Fitting a nanobody to a RelE family toxin

The site considered here, on a RelE family toxin from a Bacteroidota toxin-antitoxin system, poses a problem of mixed chemistry. Its helices place aromatic and aliphatic side chains among lysines and carboxylates, with a strand on one flank and a short loop on the other. A binder must cover the nonpolar surface without stranding the polar groups beside it. All structures here are computed, and every verdict on binding derives from those models rather than from measurement.

Target sequence: MKVKWAHKAKIDYVDTLSYWKDRNGSTLYPQKIDTAVLKLEKEIAANPYFLAKYNNNLNLYRRSLMRGKYYLYYHIDEYNGVITIARFRSARQIPL

Starting nanobody: EVQLVESGGGLVQAGGSLRLSCVASGINYNILVAAWYRQPPGNERDWVATIMGSQTEYADSVKGRFTVSRDNAKNTLYLQMNSLEPEDTATYYCWDIISRIWGQGTLVTVSS

Predicted complex (target, then binder):
């Protein structure tokens, strides 16, 4: 299936990578996040329900990355073959 | 210190193609989220394309003709420009969104 990112999710991602780059003075950890996200995105595109948890209140699926440090929240549109990443969140943030 | 250096600009006839590169230098630095901008002669700097992970976005004026990509192993951002038009004449800049640095620019001239 095709994967796209909603505007809010893009902002979440840029803010997270920028936070760690500014805090650490390097992109080494942001790069680890980016690599893990790219891998998980391919897995979701190939099998969107695998290992996903569904949140009925949000109507979103959720998968974790980096040993549970971050989550991708996404919607599955099977009719159009599109997965939309709705949010990217740290596990330390207040739950959606 | 980190620097971004664009290359691949030059003179090309309308309908032609060019591939621009933006290479990052510096220890522990990687291009992760970045954009291409262009500044036509006598005009403001305009957004062209953005790349974030697997996601790309394009200005309407370049959709279908330009492709942005990233090679993590070479720490290089690319802009493939096809079906060039005289309106594409500009200095092209890469912009690193995470580190907030500009490259020095590379001039592209498209002749009729």
């Amino acid at each position: 299936m095709k994967v796209k990112w909603a505007h809010k999710a893009k902002i979440d991602y840029v803010d997270t990578l920028s936070y760690w780059k500014d805090r650490n003075g390097s992109t080494l950890y942001p790069q680890k996040i980016d690599t893990a996200v790219l891998k998980l995105e391919k897995e979701i595109a190939a099998n969107p329900y695998f290992l996903a948890k569904y949140n009925n209140n949000l109507n979103l699926y959720r998968r974790s990355l980096m040993r549970g440090k971050y989550y991708l929240y996404y919607h599955i549109d099977e009719y159009n073959g599109v997965i939309t990443i709705a949010r990217f969140r740290s596990a330390r943030q207040i739950p959606l | 210190e980190v620097q971004l250096v664009e290359s691949g600009g030059g003179l090309v006839q309308a309908g032609g193609s060019l591939r621009l590169s933006c290479v990052a230098s510096g220890i522990n630095y990687n291009i992760l989220v970045a954009a291409w901008y262009r500044q036509p002669p006598g005009n403001e700097r305009d957004w062209v394309a953005t790349i974030m992970g697997s996601q790309t976005e394009y200005a309407d004026s370049v959709k279908g003709r330009f492709t942005v990509s990233r090679d993590n192993a070479k720490n290089t951002l690319y802009l493939q420009m096809n079906s060039l038009e005289p309106e594409d004449t500009a200095t092209y800049y890469c912009w690193d969104i995470i580190s907030r640095i500009w490259g020095q620019g590379t001039l592209v001239t498209v002749s009729s």

Residues are numbered sequentially along each chain, not by an antibody scheme. In the starting model, binder loop CDR1 lies along target T27 to D34, CDR2 meets target W5, K10, Y13 and E41, and CDR3 reaches target V14, L17, K21 and D22. Every substitution is made in the binder, and each mutant is built from and compared with the incumbent, the best design so far.

1. The substitution under evaluation is G53Y, and the mutant is predicted to bind as tightly as the incumbent. In CDR2, glycine only grazes target D34 and L38, whereas tyrosine packs against target W5, Y13 and L38. Binder V33 also gains Y13, but binder M52 loses its packing on W5 and binder Q55 its hydrogen bond to the W5 backbone. The ring appears to gain contacts at its neighbours' expense, and G53 stays.

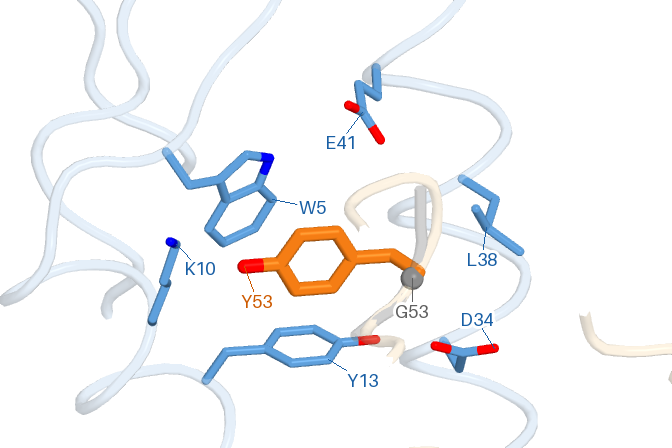
G53Y near target W5, Y13 and L38, with the old side chain in gray, the new one in orange and target residues in blue. Each close-up shows one of several predicted models, with close polar atoms joined by dashes; a bond that most other predictions lack is treated as absent in the text.

2. Together, L32Y, V33A, G53R and Q55S are predicted to be highly unfavorable for binding. In the incumbent, L32 of CDR1 rests on target L17, P30, Q31 and D34, and Q55 of CDR2 hydrogen-bonds to the target's strand, while V33 and G53 contribute little contact. The mutant cannot be placed reliably on the target, so no single substitution can be blamed. All are discarded.

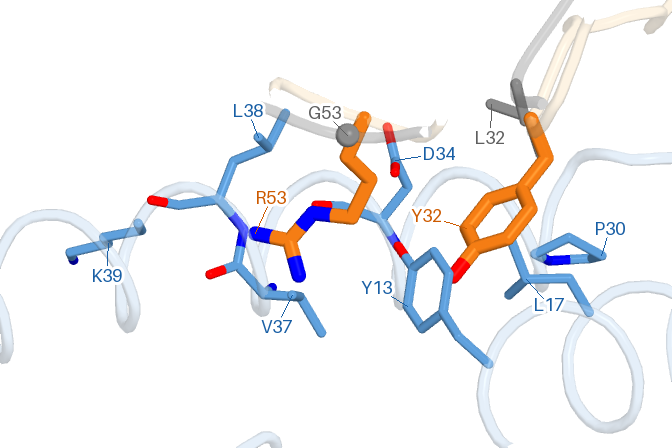
L32Y and G53R laid onto the earlier design's pose, near target Y13, L17, P30, D34 and L38.

3. The combination N30F, L32Y, V33K and S54L is likely a major setback. It removes side chains that hydrogen-bond to the target, binder N30 to T27 and Q31 and binder S54 to E41. It also enlarges residue 32 and puts a charge at 33, beside nonpolar target Y13, V14 and L17. Any of these could be costly, but the model settles on no trustworthy arrangement, and the incumbent stands.

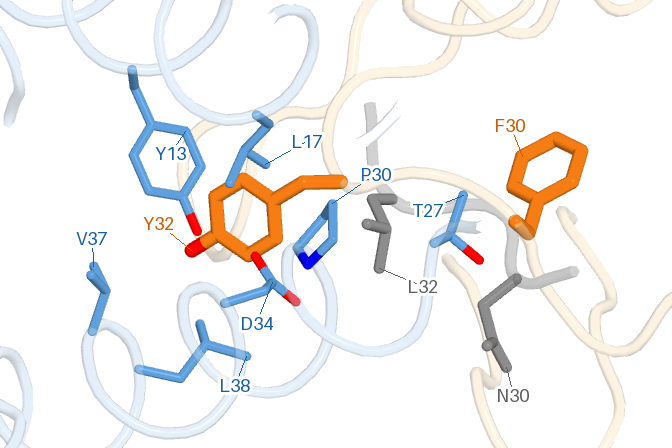
L32Y and N30F laid onto the earlier design's pose, near target L17, T27, P30 and D34.

4. The computed effect of Q55E on binding is favorable. Glutamine hydrogen-bonds to the backbone of target V3 and W5 and packs on K4 and W5. Glutamate keeps the W5 interactions, gives up V3 and K4, and packs against target K10, forming a salt bridge with it. Meanwhile binder V33 settles on target Y13, and the backbone of binder S54 bonds to target E41. The gain could come from the ion pair or from this broader reseating. Q55E is carried forward.

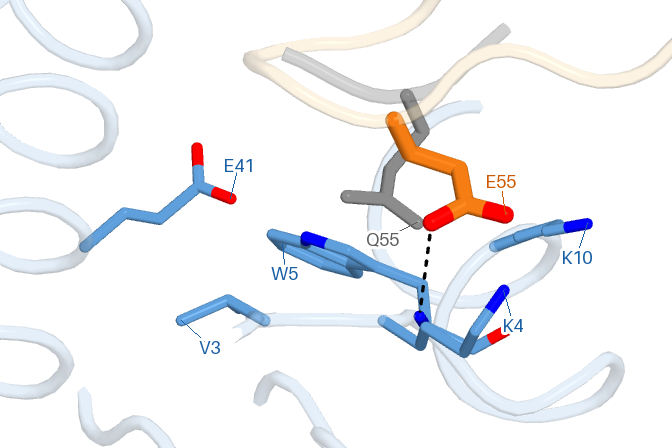
Q55E among target V3, K4, W5 and K10.

5. Compared with the incumbent, the binder carrying L32Y, A34T, G53R and E55S shows a large loss of predicted affinity. Binder A34 has no steady contact to lose, but the set replaces the well-packed L32 and the glutamate that engages target W5 and K10. Again no dependable complex emerges, and nothing is kept. L32Y is common to mutants 2, 3 and 5, which casts suspicion on a bulky ring there, though it is never tested alone.

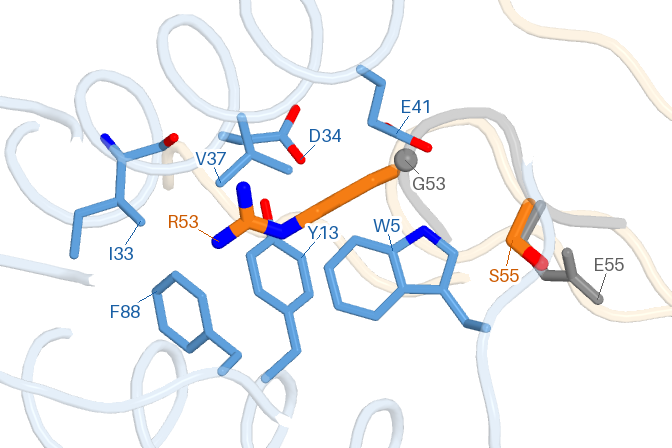
E55S and G53R laid onto the earlier design's pose, near target W5, Y13, D34 and E41.

6. The L32V mutant is no different from the incumbent in modelled binding. The shorter valine still packs on target Q31 and D34 but no longer reaches L17 or P30. A smaller aliphatic side chain apparently covers enough of this patch. With nothing gained, L32 remains.

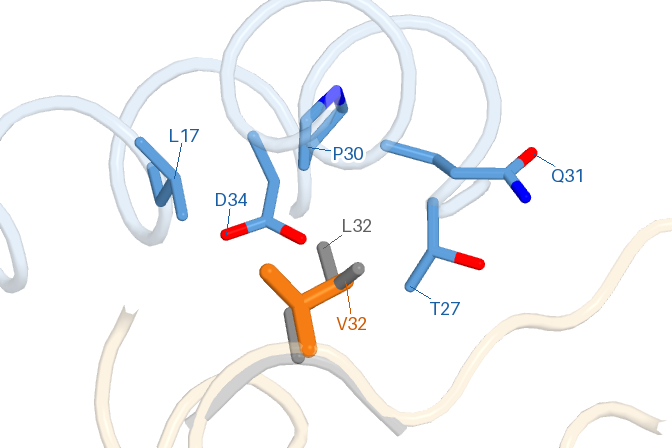
L32V facing target L17, P30, Q31 and D34.

7. Next comes G53A, and the resulting binder is predicted to hold the target more tightly than the incumbent. Glycine merely brushes target D34, L38 and E41, while the alanine methyl packs on target W5. Tyrosine also reaches W5 in mutant 1, but disturbs its neighbours. A methyl group plausibly fills the space without that cost, and it may also stiffen the loop. G53A joins Q55E in the incumbent.

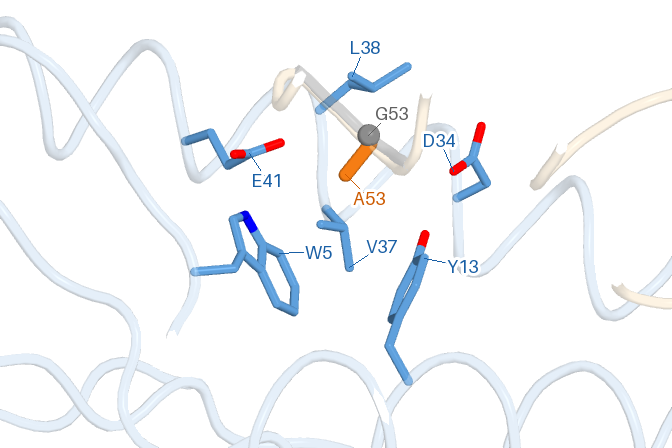
G53A near target W5, D34, L38 and E41.

8. The CDR1 set N28S, Y29D, L32D and V33A is computed to be strongly unfavorable for binding. In the incumbent, binder N28 and Y29 hold target T27, L32 covers the patch around target L17 and P30, and V33 rests on target Y13. None of the replacements keeps a steady contact, and binder E55 loses the packing on target K4 that it has in the incumbent. A carboxylate on nonpolar surface near target D34 is a plausible liability, but its role is not isolated. The set is dropped.

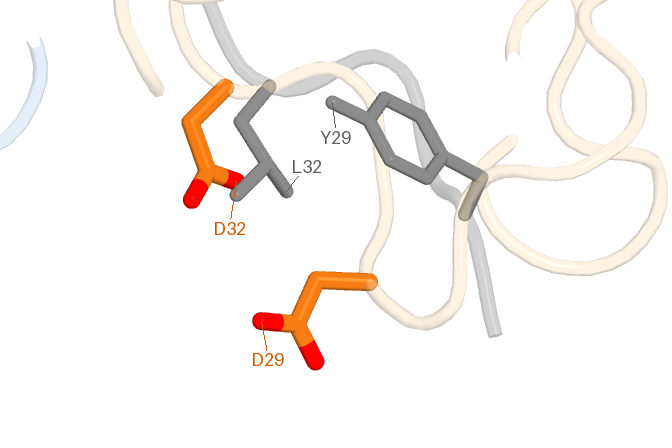
L32D and Y29D with the old binder laid onto the new pose, where no target residue is close enough to be drawn.

9. N30K is likely a wash. In CDR1, asparagine hydrogen-bonds to target T27 through both backbone and side chain, and packs on target Q31. Lysine keeps the backbone bond and the packing, which suggests that the side-chain bond adds little. N30 is retained.

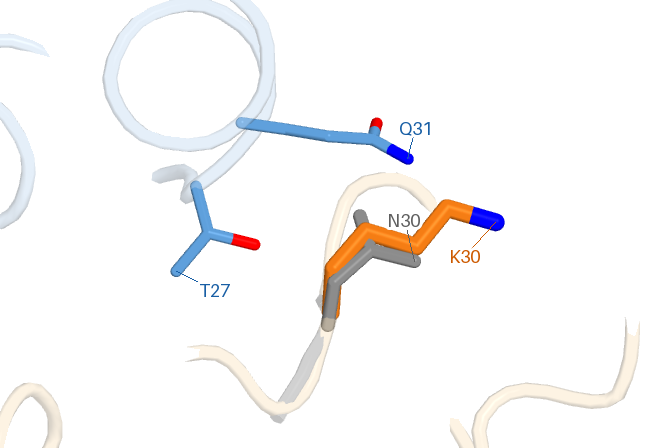
N30K beside target T27 and Q31.

10. The predicted effect of S99A is neutral. Serine and alanine at this CDR3 position both just skim target K21, so removing the hydroxyl costs no steady interaction. The incumbent is unchanged.

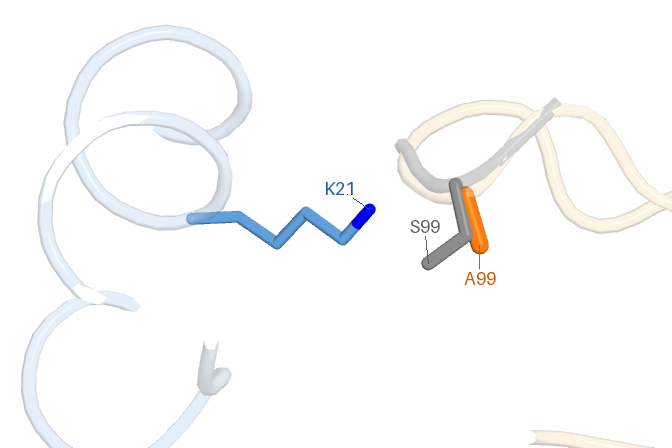
S99A near target K21.

11. Relative to the incumbent, the binder carrying N30G shows essentially no change in computed affinity. Glycine loses the side-chain bond to target T27 and the packing on Q31, yet the backbone bond to T27 survives. Elsewhere, binder L32 gains T27 and binder I97 loses target V14. Position 30 seems to work mainly through its main chain. The substitution is not adopted.

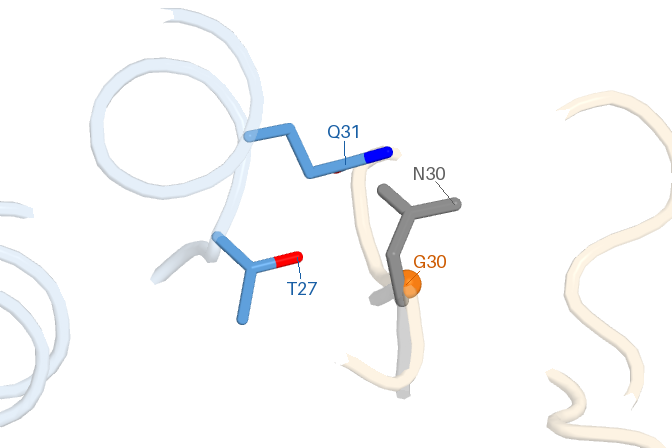
N30G beside target T27 and Q31.

12. The I98P mutant is predicted to be a far weaker binder than the incumbent. In CDR3, isoleucine lies across target V14, L17 and K21, whereas proline leaves them all and packs only on S18. Proline also restricts the backbone and lacks an amide hydrogen, so the loss may reflect altered loop geometry as well as uncovered nonpolar surface. I98 stays.

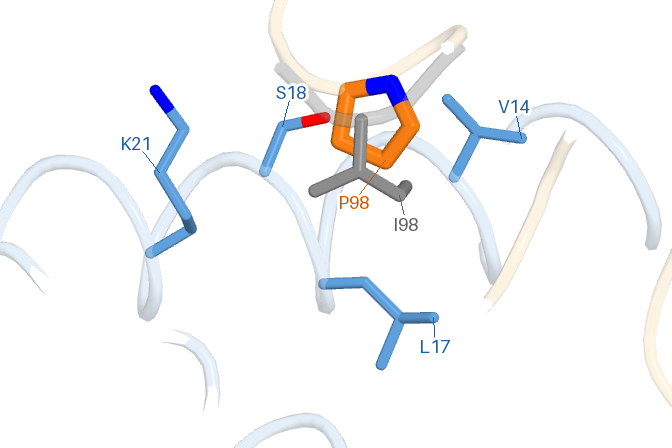
I98P against target V14, L17, S18 and K21.

13. With N30R under evaluation, the mutant is expected to bind about as tightly as the incumbent. Like lysine, arginine gives up the side-chain bond to target T27 but keeps the backbone bond and the packing on Q31. Its charge finds no partner, and N30 remains.

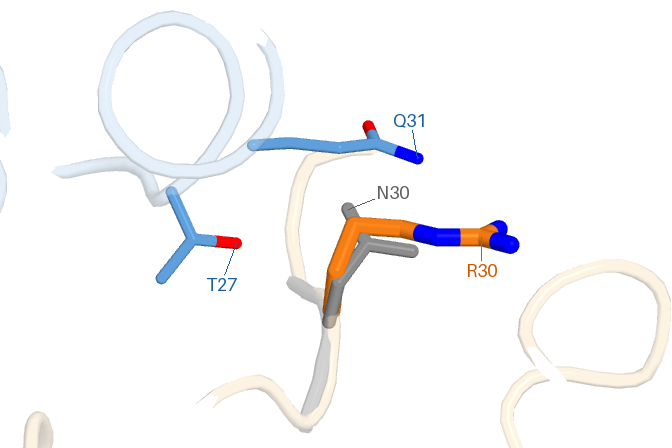
N30R beside target T27 and Q31.

14. E57A is predicted to be neutral for binding. The CDR2 glutamate forms a salt bridge with target K10, and alanine makes no lasting contact. The bridge may be worth little because water competes for it, or because binder E55 still pairs with the same lysine. E57 is kept.

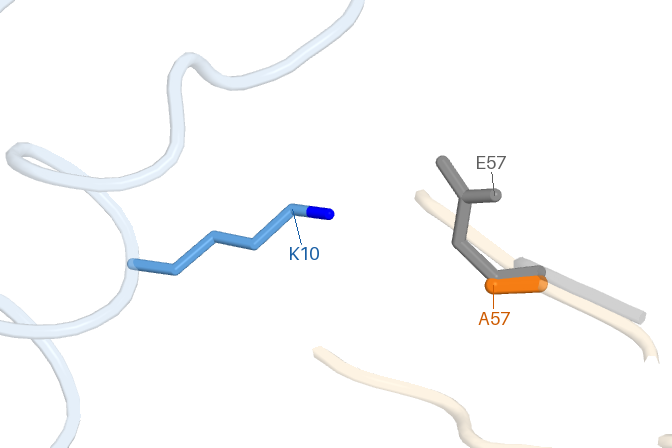
E57A near target K10.

15. N28D is likely neither a gain nor a loss. Both residues hydrogen-bond to target T27 through the CDR1 backbone and pack on target L28. Trading the amide for a similarly shaped carboxylate leaves these contacts intact, and the incumbent stands.

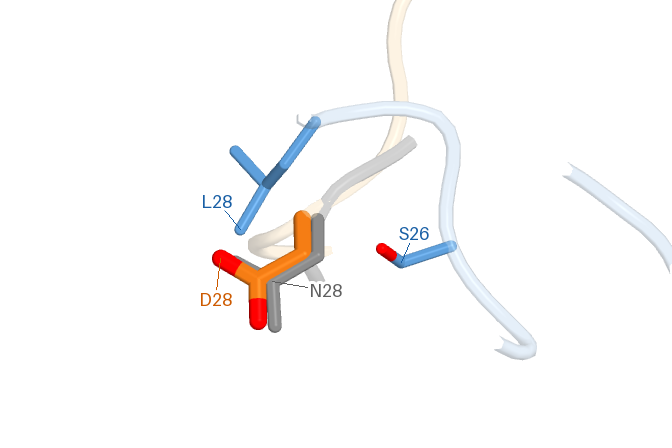
N28D near target S26 and L28.

16. The modelled effect of E55N is neutral. Glutamate packs on target K4 and W5, bonds to the W5 backbone and pairs with K10, while the shorter asparagine only grazes W5 and K10. The contacts do not explain why so little changes. The result does caution against crediting the salt bridge alone for mutant 4. E55 stays.

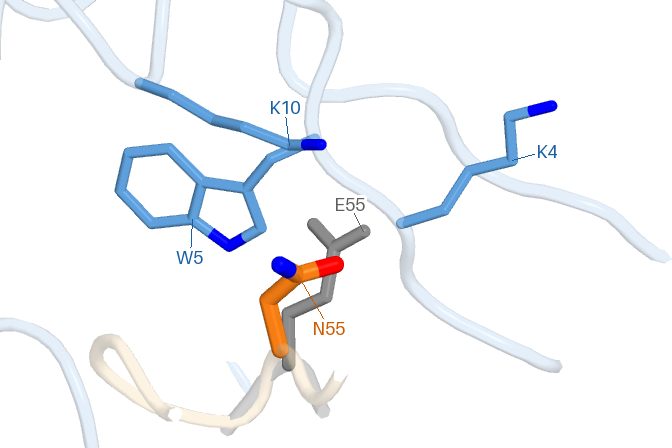
E55N near target K4, W5 and K10.

17. Compared with the incumbent, the binder carrying N28Y, M52L, E55N and I98V shows a gain in predicted affinity. Y28 preserves the backbone bonds to target T27 and the packing on target L28, and L52 covers target W5, K10 and Y13 as methionine does. N55 loses K4 and the K10 salt bridge, but here it packs on W5 and bonds to its backbone. V98 keeps target L17 and K21 and adds a backbone hydrogen bond to S18. It releases target V14, which binder V33 now contacts. E55N alone is neutral and the others are not tested singly, so the credit belongs to the set, which is carried forward.

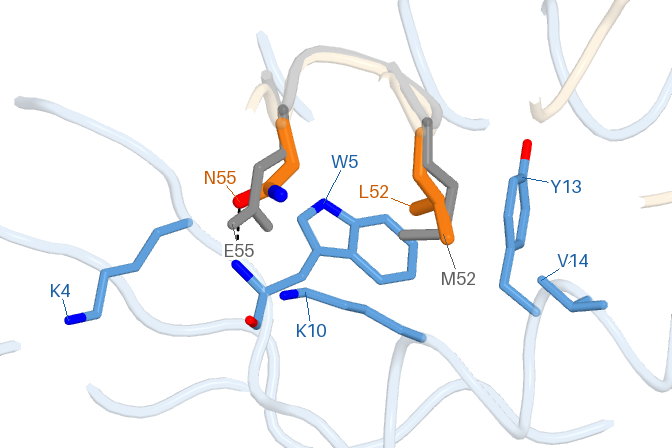
M52L and E55N near target K4, W5, K10, Y13 and V14.

Mutant 17 is the best design overall. It differs from the start by N28Y, M52L, G53A, Q55N and I98V, has a confidently modelled interface, and is predicted to bind far better.

Final nanobody: EVQLVESGGGLVQAGGSLRLSCVASGIYYNILVAAWYRQPPGNERDWVATILASNTEYADSVKGRFTVSRDNAKNTLYLQMNSLEPEDTATYYCWDIVSRIWGQGTLVTVSS

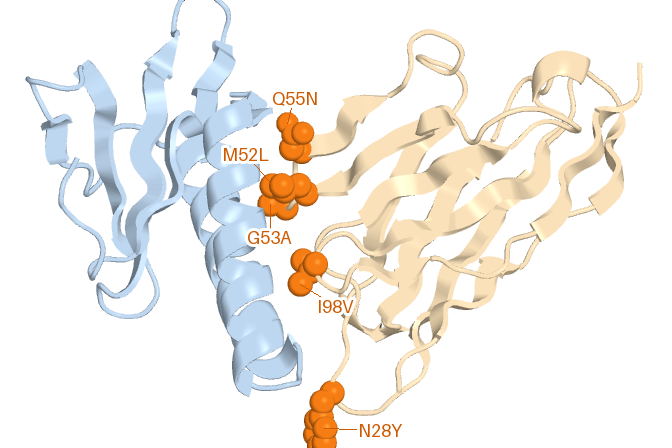
The whole final complex, with the target in pale blue, the binder in pale orange and side chains that differ from the start as orange spheres.

Against this target, the predictions favor modest aliphatic side chains on the nonpolar surface. In CDR2, that means leucine or methionine at 52 over target W5, K10 and Y13, and alanine at 53 against W5. In CDR1, leucine or valine suits 32, and valine at 33 covers target Y13 and V14. In CDR3, isoleucine or valine at 98 lies on target L17 and K21, with binder I97 on V14.

Hydrogen bonds secure the flanks. Binder positions 28 and 30 hold target T27 through their backbones and accept varied side chains. At 55, the favored models have glutamate or asparagine reaching the backbone of target W5. Binder S54 bonds to target E41 and framework R70 pairs with target D34, though neither is tested alone. Either salt bridge to target K10 can be removed singly at little predicted cost.

The models argue against proline at 98 and find no benefit in tyrosine at 53. They also disfavor multiple substitutions that include tyrosine or aspartate at 32, although that position's share of the damage remains an inference.